# Substitutions in an antibody Fv against a GIY-YIG nuclease family protein

The target was a GIY-YIG nuclease family protein from Spongiibacteraceae. The site considered here spanned strands, helices and loops, including a stretch near the C-terminus.

Target sequence: MTTDTRPWWVYVLLCRDGRTYTGMALNVEARYEAHLSGRGSLFTRINKPVCIVGARQFNTRTEAHREELALKKAGRYWVRRWCRTNPYTQLSSS

Starting Fv: VH: QVQLQQPGAELVKPGASVKLSCKASGYTFTDYAMHWVKQRPGRGLEWIGRIFPDDGDTKYNEKFKSKATLTVDKPSSTAYMQLSSLTSEDSAVYYCARRFRASPPAMGYWGQGTTVTVSS VL: QAVVTQESALTTSPGETVTLTCRSSTGDVAEWGYANWVQEKPDHLFTGLIGGTSNRFPGVPARFSGSLIGNKAALTITGAQTEDEAIYFCALFYDNIWVFGGGTKLTVL

A model of the two together, with the target as the first chain:
């Protein structure tokens, strides 16, 4: 049995040079803020994120991790299609 | 309350240069790129370029590389666009714009525009 | 150097459904070209309508909707009103740049 059933997200960030970063988090907004402040990863510290371009919630950590790995191995075209079908739609007035 | 303040008008002579300003308030200036857009009647909107204020990194539409120069002044939270060697083709309304923090990307905050008139 | 193409003009009547389209010369709109729709009314009044291809901005009337139709972005106005007479611009976002279309003049008679 998978022991972690908390609502994990897989998310994709667009970065300043046009490349993407894929990660997992329980709170995508909080994780994005960590990336913006340079505390998220070496990749996004060097190549700062511009926005979240996709996200999908999973029932288990194991399912999220599998999807994260698949996205990290995928080419640019597949990642873009994934983001289009899994949009992160948090419009903010700020 | 994000605001992008631009002067309303600039009257300039052919061959001269003009430096347009965009004063940002209501957010951390260095967190977002500033974009510049040209509008002429019947010609639609043209993206000129963008600058990231934190490190000054710029990207330009090829059409405008020899025409426009983007800079920022971090202490005053002001972005600038200098237009050089002005001709009648440069008579237009020029906007600064910032995207929403929202995802997917959306261009949500616009200045009121500066009308540049190039006349002899 | 993408070129974004829109209808130059369309005419509709109050209560009718009208669809404006937006396509890119260099690729499928769905391929990272998140479509944005902006309304311009007299005196350079710009109002954002749709971002991320289908997401309505806060305060935008529900009659405005965005979608993909094939490899084009579409703005649909369901039950057009006379106040919707305006110029509508599509903008596509690629790798931190924006490419605007020429705008569609919508007339509501």

All structures and changes in binding described here came from computation, and none was seen in an experiment. Binder residues are labelled VH or VL and numbered sequentially along each chain, rather than by an antibody scheme.

## 1. VH Phe52Leu and Asp55Asn

Both substitutions lay in CDR-H2, removing a ring and a negative charge. The starting Fv could not be placed reliably on the target, so its contacts were unknown. The candidate ranked worse and had no dependable pose to explain why.

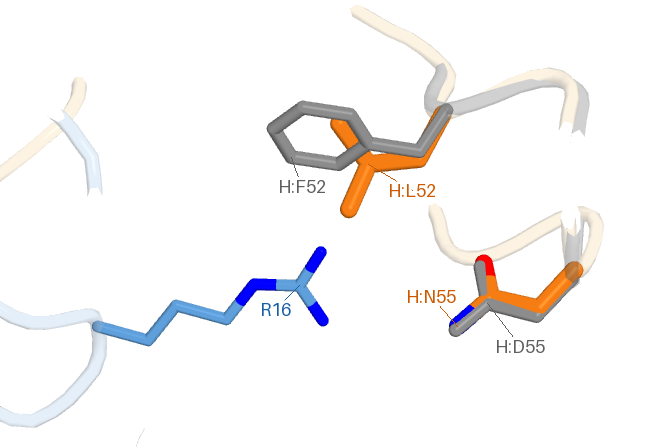
VH Phe52Leu and Asp55Asn near target Arg16, with the old binder laid onto the new pose, old side chains gray, new ones orange and target residues blue. Throughout, dashed lines are the polar contacts of just the one model drawn; a bond that most other predictions lack is treated as absent in the text.

## 2. VH Pro105Phe, VL Trp32Lys and Asn96Asp

These substitutions altered CDR-H3, CDR-L1 and CDR-L3 of the starting Fv, again at residues without known partners. Together they were predicted to be harmful. Placement stayed uncertain, and no single change could be blamed.

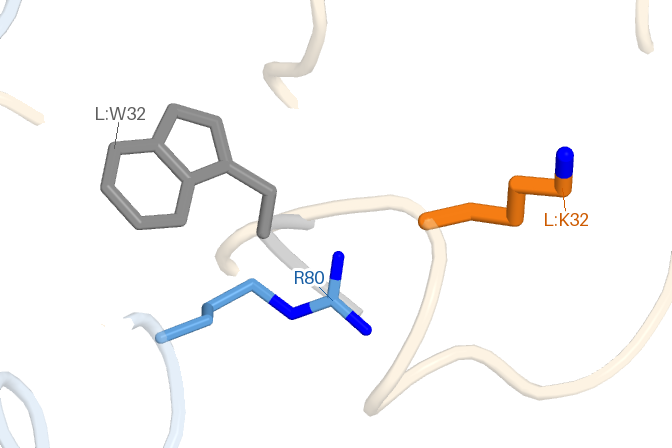
VL Trp32Lys near target Arg80, with the old binder laid onto the new pose.

## 3. VH Phe52Leu and Arg98Lys, VL Glu31Pro

The CDR-H2 leucine was now combined with a lysine at the base of CDR-H3 and a proline in CDR-L1. The original contacts were unknown. This candidate ranked worse than the start, and its unsettled pose offered no explanation.

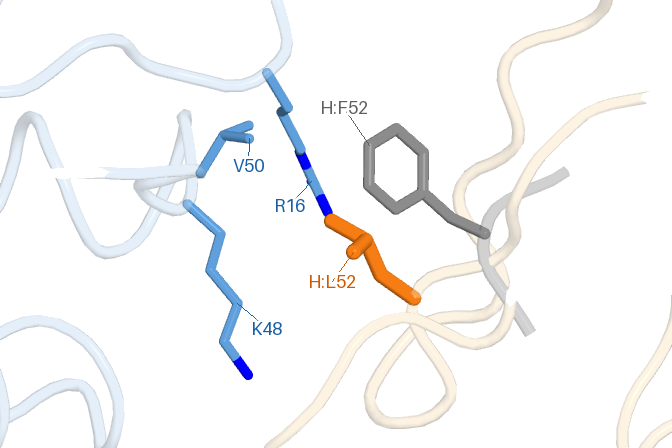
VH Phe52Leu with target Arg16, Lys48 and Val50.

## 4. VH Phe100Gln, VL Trp32Val and Asn96Thr

Aromatic residues in CDR-H3 and CDR-L1 were replaced along with a CDR-L3 asparagine, none with known contacts. The candidate ranked better and became the current lead. A defined pose emerged, with VL Thr96 against target Asp17, while VH Gln100 and VL Val32 made no lasting contact. This comparison alone could not divide the credit.

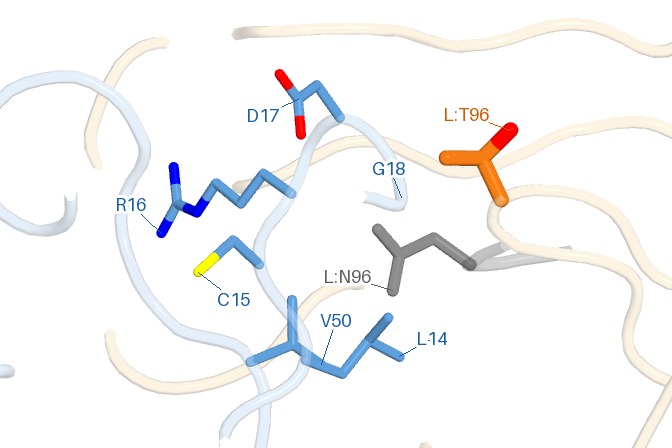
VL Asn96Thr with target Leu14, Arg16, Asp17 and Val50.

## 5. VL Thr96Asn

VL Thr96, which rested on target Asp17, was returned to asparagine. The reversal was predicted to be harmful, and the defined pose disappeared. Threonine therefore seemed to have contributed to the previous gain, perhaps because its methyl group packed better than a polar amide.

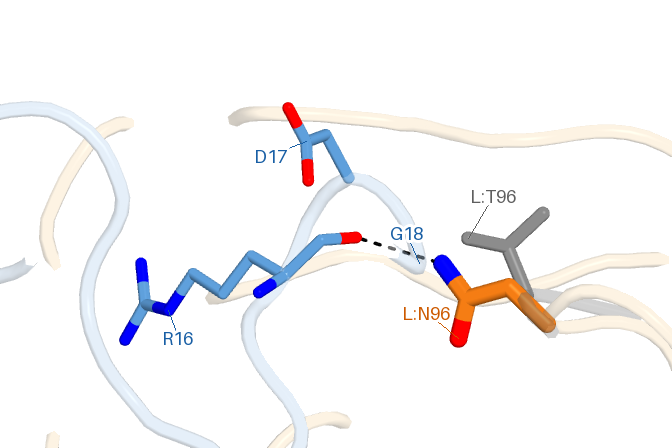
VL Thr96Asn with target Arg16, Asp17 and Gly18.

## 6. VH Arg101Met

In CDR-H3, VH Arg101 formed salt bridges with Glu29 and Glu33 on a target helix. With methionine there, the candidate ranked far worse and could no longer be placed reliably. Methionine is long but neutral, which suggested that this acidic patch called for a positive charge.

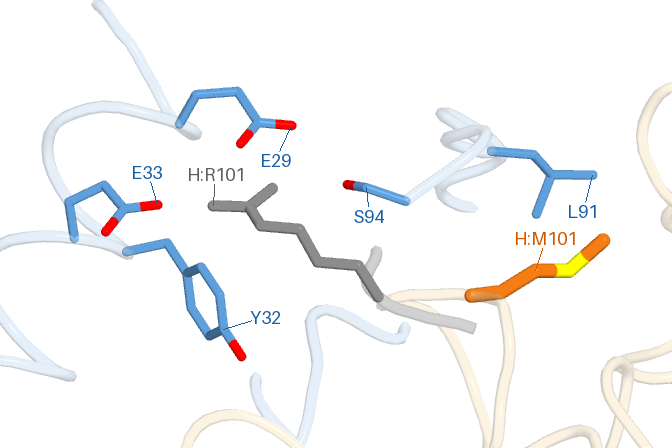
VH Arg101Met laid onto the earlier pose, with target Glu29, Tyr32, Glu33 and Leu91.

## 7. VH Pro104Val

VH Pro104 in CDR-H3 only grazed target Val53 and Tyr88. Valine was predicted to be helpful and was carried forward. It packed against target Tyr88 and Leu91 in a shifted pose. VH Phe52 reached target Val50, VH Arg101 reached target Leu91, and the VH Ala102 backbone hydrogen-bonded to target Tyr32, while VL Thr96 left target Asp17. Both hydrophobic packing and release of proline's backbone constraint may have contributed.

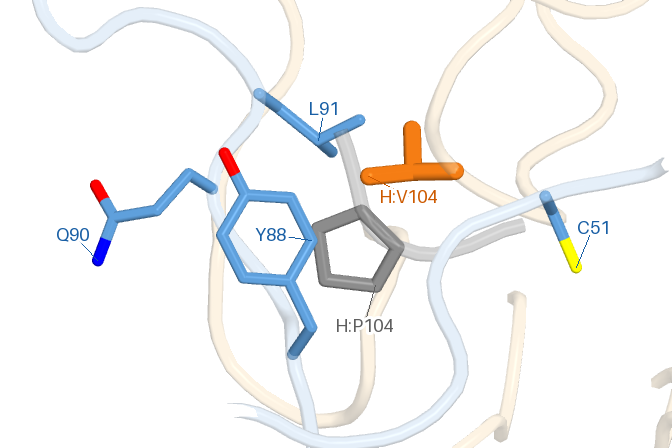
VH Pro104Val with target Cys51, Tyr88 and Leu91, the old binder laid onto the new pose.

## 8. VH Phe52Lys

Lysine replaced VH Phe52, whose ring lay against target Arg16 and Val50. The candidate ranked worse. VH Lys52 and Arg50 both sat near the like-charged target Arg16, and VH Asp54 lost its salt bridges to target Arg16 and Lys48. Repulsion probably outweighed new contacts from VH Asp57 to target Arg16 and from VL Phe93 to target Val50.

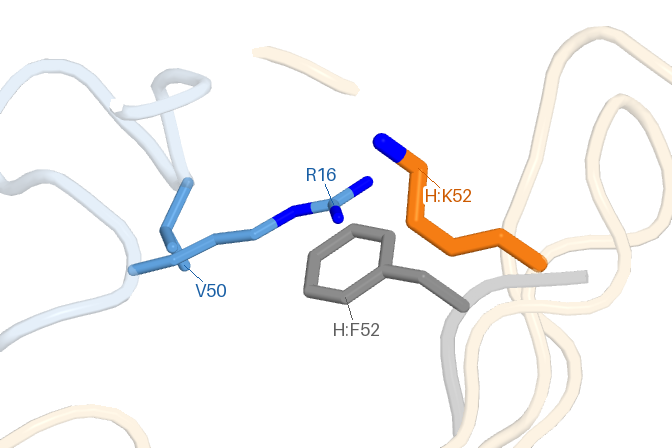
VH Phe52Lys with target Arg16 and Val50.

## 9. VL Phe57Asn

VL Phe57 in CDR-L2 leaned on target Leu91. Exchanging it for asparagine was predicted to be harmful. The smaller, polar residue found no steady partner, and VH Arg101, VH Val104 and VL Asn55 also lost their packing on that leucine. The ring apparently helped hold a cluster together around it.

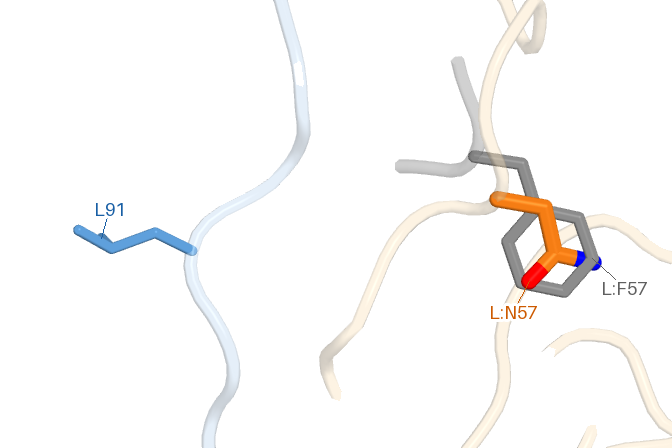
VL Phe57Asn with target Leu91.

## 10. VH Phe52Pro

VH Phe52, still against target Arg16 and Val50, was changed to proline. This candidate ranked better and became the current lead. Proline kept the Arg16 contact, VH Asp57 gained a salt bridge to that arginine, and VH Arg101 hydrogen-bonded to the target Ser92 backbone. VH Arg50 again approached target Arg16. Since lysine had produced the same Asp57 and Arg50 contacts, proline's advantage may have lain in shaping the loop without adding positive charge.

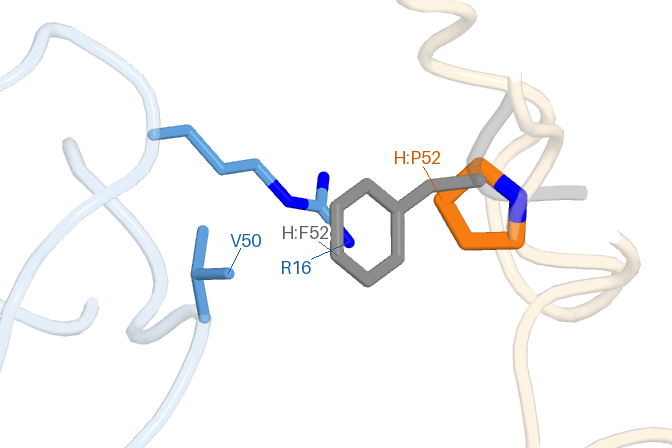
VH Phe52Pro with target Arg16 and Val50.

## 11. VL Val32Trp and Thr96Leu

VL Val32 merely brushed target Arg80, while VL Thr96 now lay against target Leu14. Enlarging both was predicted to be helpful, and the pair was kept. The restored tryptophan covered target Leu14, Val53, Arg80 and Cys83, and the leucine met Leu14 and Val50. Fuller hydrophobic coverage plausibly outweighed the losses, which included a salt bridge from VL Asp95 to target Arg80. Neither substitution was tested alone.

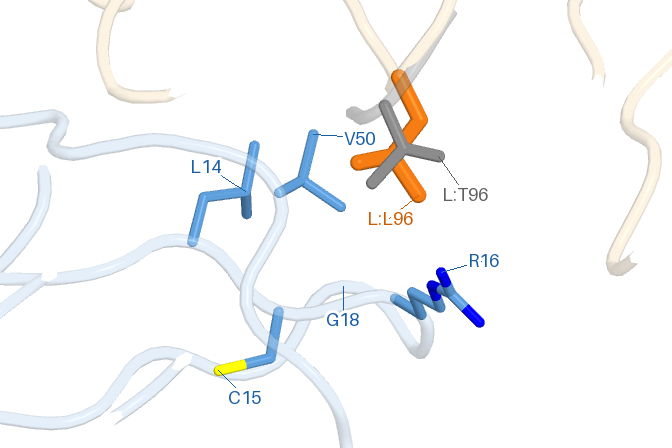
VL Thr96Leu with target Leu14, Cys15, Arg16 and Val50.

## 12. VH Arg101Lys

VH Arg101 paired with target Glu29, packed against Leu91 and hydrogen-bonded to the Ser92 backbone. Lysine was predicted to be harmless, but was not adopted. It preserved these contacts and added a hydrogen bond to the target Gln90 backbone. Alongside the methionine result, this pointed to charge mattering more than arginine's shape.

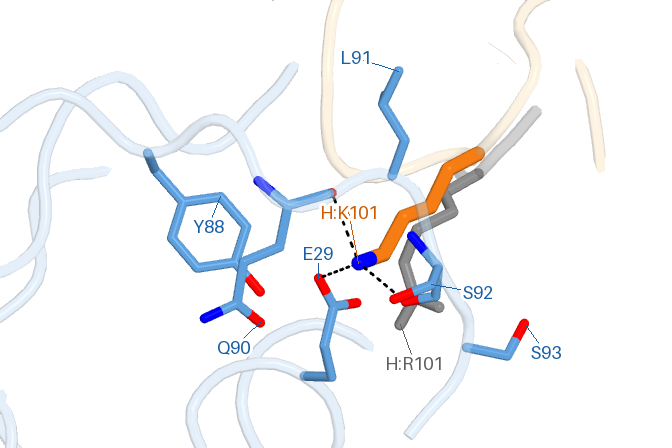
VH Arg101Lys with target Glu29, Gln90, Leu91 and Ser92.

## 13. VH Asp57Glu

VH Asp57 in CDR-H2, salt-bridged to target Arg16, was lengthened by one methylene group. The candidate ranked about level with the current lead, which stayed. Glutamate still packed against the arginine but lost the salt bridge, suggesting that this pairing was dispensable.

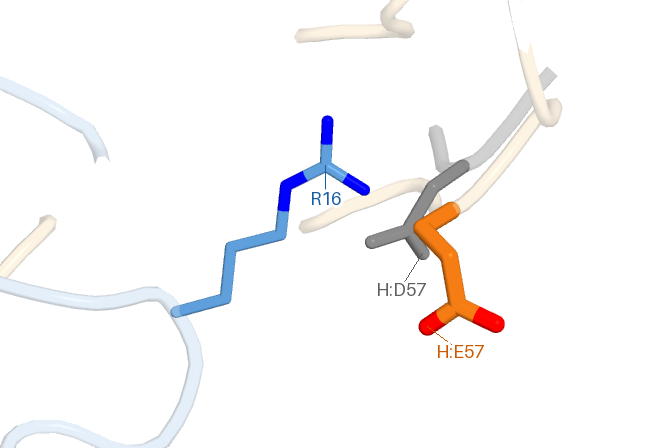
VH Asp57Glu with target Arg16.

## 14. VH Asp54Asn and VL Tyr34Thr

VH Asp54 formed a salt bridge with target Lys48. VL Tyr34 in CDR-L1 lay against target Ile52 and Val53 and hydrogen-bonded to the Ile52 and Tyr88 backbones. Replacing both left the ranking about the same, and the current lead stood. Neither new residue held a contact, and VL Leu96 left target Val50. A new salt bridge from VL Asp28 to target Arg80 may have compensated, but the contacts did not fully explain the tolerance.

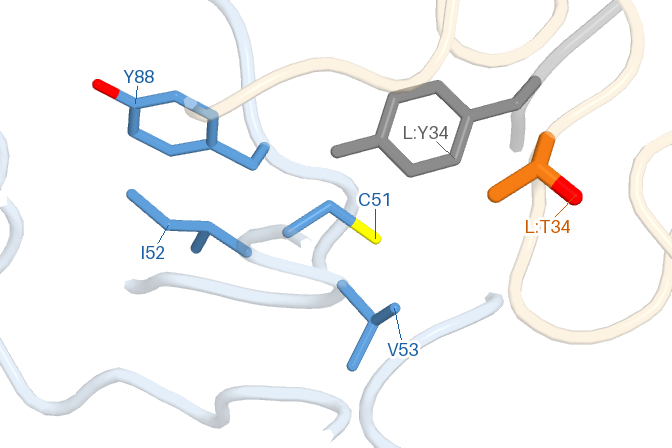
VL Tyr34Thr with target Cys51, Ile52, Val53 and Tyr88.

## 15. VL Glu31Tyr

Tyrosine replaced VL Glu31, a CDR-L1 salt-bridge partner of target Arg80. The substitution was predicted to be harmless and was not retained. Tyrosine hydrogen-bonded to the arginine and packed against it, apparently a fair exchange for the charge pair, although VH Asp55 lost its bridge to target Lys48.

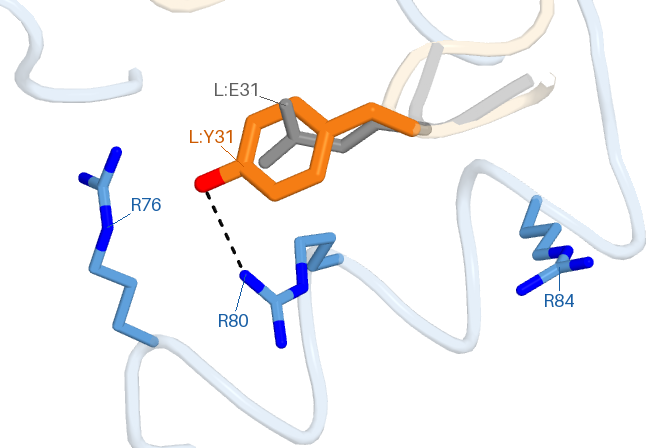
VL Glu31Tyr with target Arg76, Arg80 and Arg84.

## 16. VH Arg99Tyr, VL Asp28Glu and Phe57Glu

VH Arg99 hydrogen-bonded to the target Val50 backbone, VL Asp28 paired with target Arg84, and VL Phe57 rested on target Leu91. The triple substitution ranked worse. VL Glu28 kept the salt bridge, but VH Tyr99 had no steady contact and VL Glu57 scarcely reached the leucine. Those losses were the likely causes despite contacts gained elsewhere, and the second echoed VL Phe57Asn.

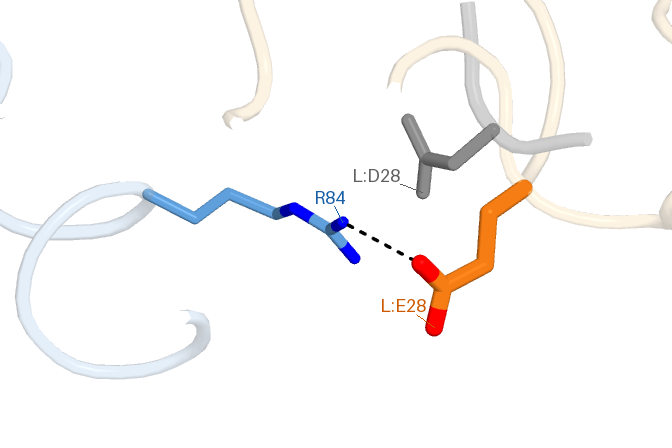
VL Asp28Glu with target Arg84.

## 17. VH Gln100Phe

VH Gln100, in glancing contact with target Leu91, was returned to the original phenylalanine. The ranking hardly moved, so glutamine stayed. The ring did pack against the leucine, but perhaps added little because other binder residues already surrounded it.

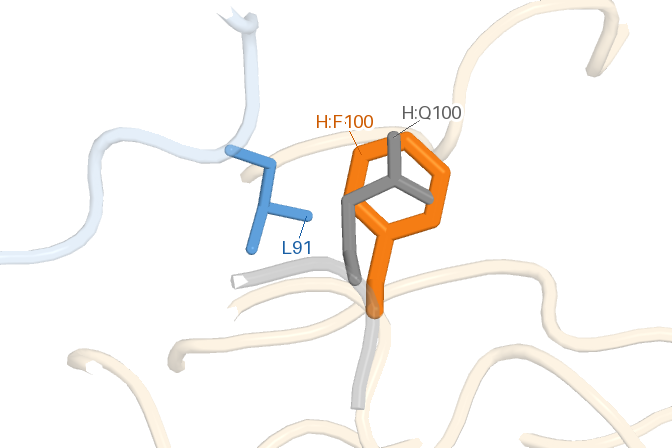
VH Gln100Phe with target Leu91.

## 18. VH Ser103Gly

VH Ser103 in CDR-H3 hydrogen-bonded to target Glu29, packed against Tyr32 and Ile52, and shared a backbone hydrogen bond with Ile52. Removing its side chain was predicted to be harmful. Glycine kept only the backbone bond, VH Ala102 lost its hydrogen bond to target Tyr32, and CDR-H2 contacts rearranged. The missing hydroxyl and a more flexible loop were plausible causes.

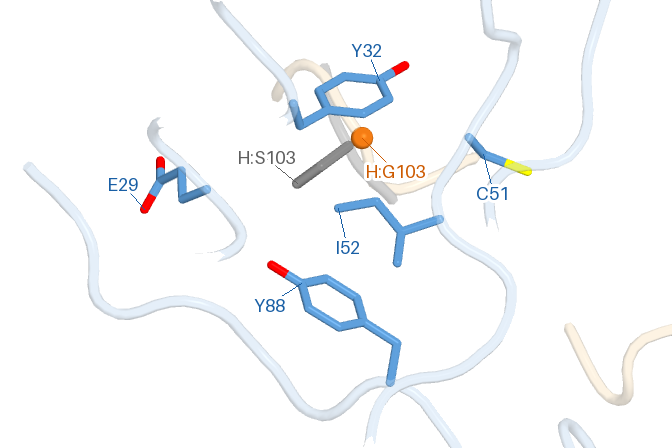
VH Ser103Gly with target Glu29, Tyr32 and Ile52.

## The resulting design and what the target favored

Candidate 11 was the best overall and ranked far better than the start, with a moderately confident predicted interface. It carried VH Phe52Pro, Phe100Gln and Pro104Val and VL Asn96Leu, while VL Trp32 was back as it began.

Final Fv: VH: QVQLQQPGAELVKPGASVKLSCKASGYTFTDYAMHWVKQRPGRGLEWIGRIPPDDGDTKYNEKFKSKATLTVDKPSSTAYMQLSSLTSEDSAVYYCARRQRASVPAMGYWGQGTTVTVSS VL: QAVVTQESALTTSPGETVTLTCRSSTGDVAEWGYANWVQEKPDHLFTGLIGGTSNRFPGVPARFSGSLIGNKAALTITGAQTEDEAIYFCALFYDLIWVFGGGTKLTVL

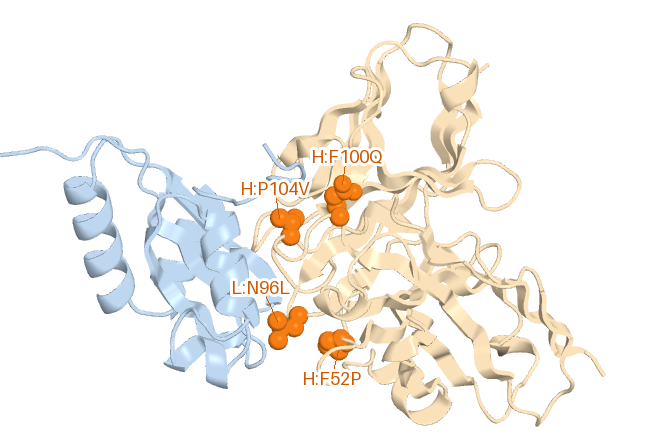
The whole final complex, with the target pale blue, the binder pale orange and side chains that differ from the start as orange spheres.

The predictions favored a CDR-H3 with a positive charge at VH 101, either arginine or lysine, facing target Glu29. Serine at VH 103 engaged the same glutamate, and valine at VH 104 met target Tyr88 and Leu91. They also favored hydrophobic coverage from the light chain: VL Phe57 on target Leu91, and VL Trp32 and Leu96 together over target Leu14, Val50 and Val53. At VH 52, near target Arg16, proline did best of the residues tried.

Acidic residues in CDR-H2 and CDR-L1 complemented target Arg16, Lys48, Arg80 and Arg84, though several of these salt bridges appeared replaceable, as did VH Gln100. The predictions argued against a neutral residue at VH 101, glycine at VH 103, a positive charge at VH 52, a polar side chain at VL 57 and asparagine at VL 96.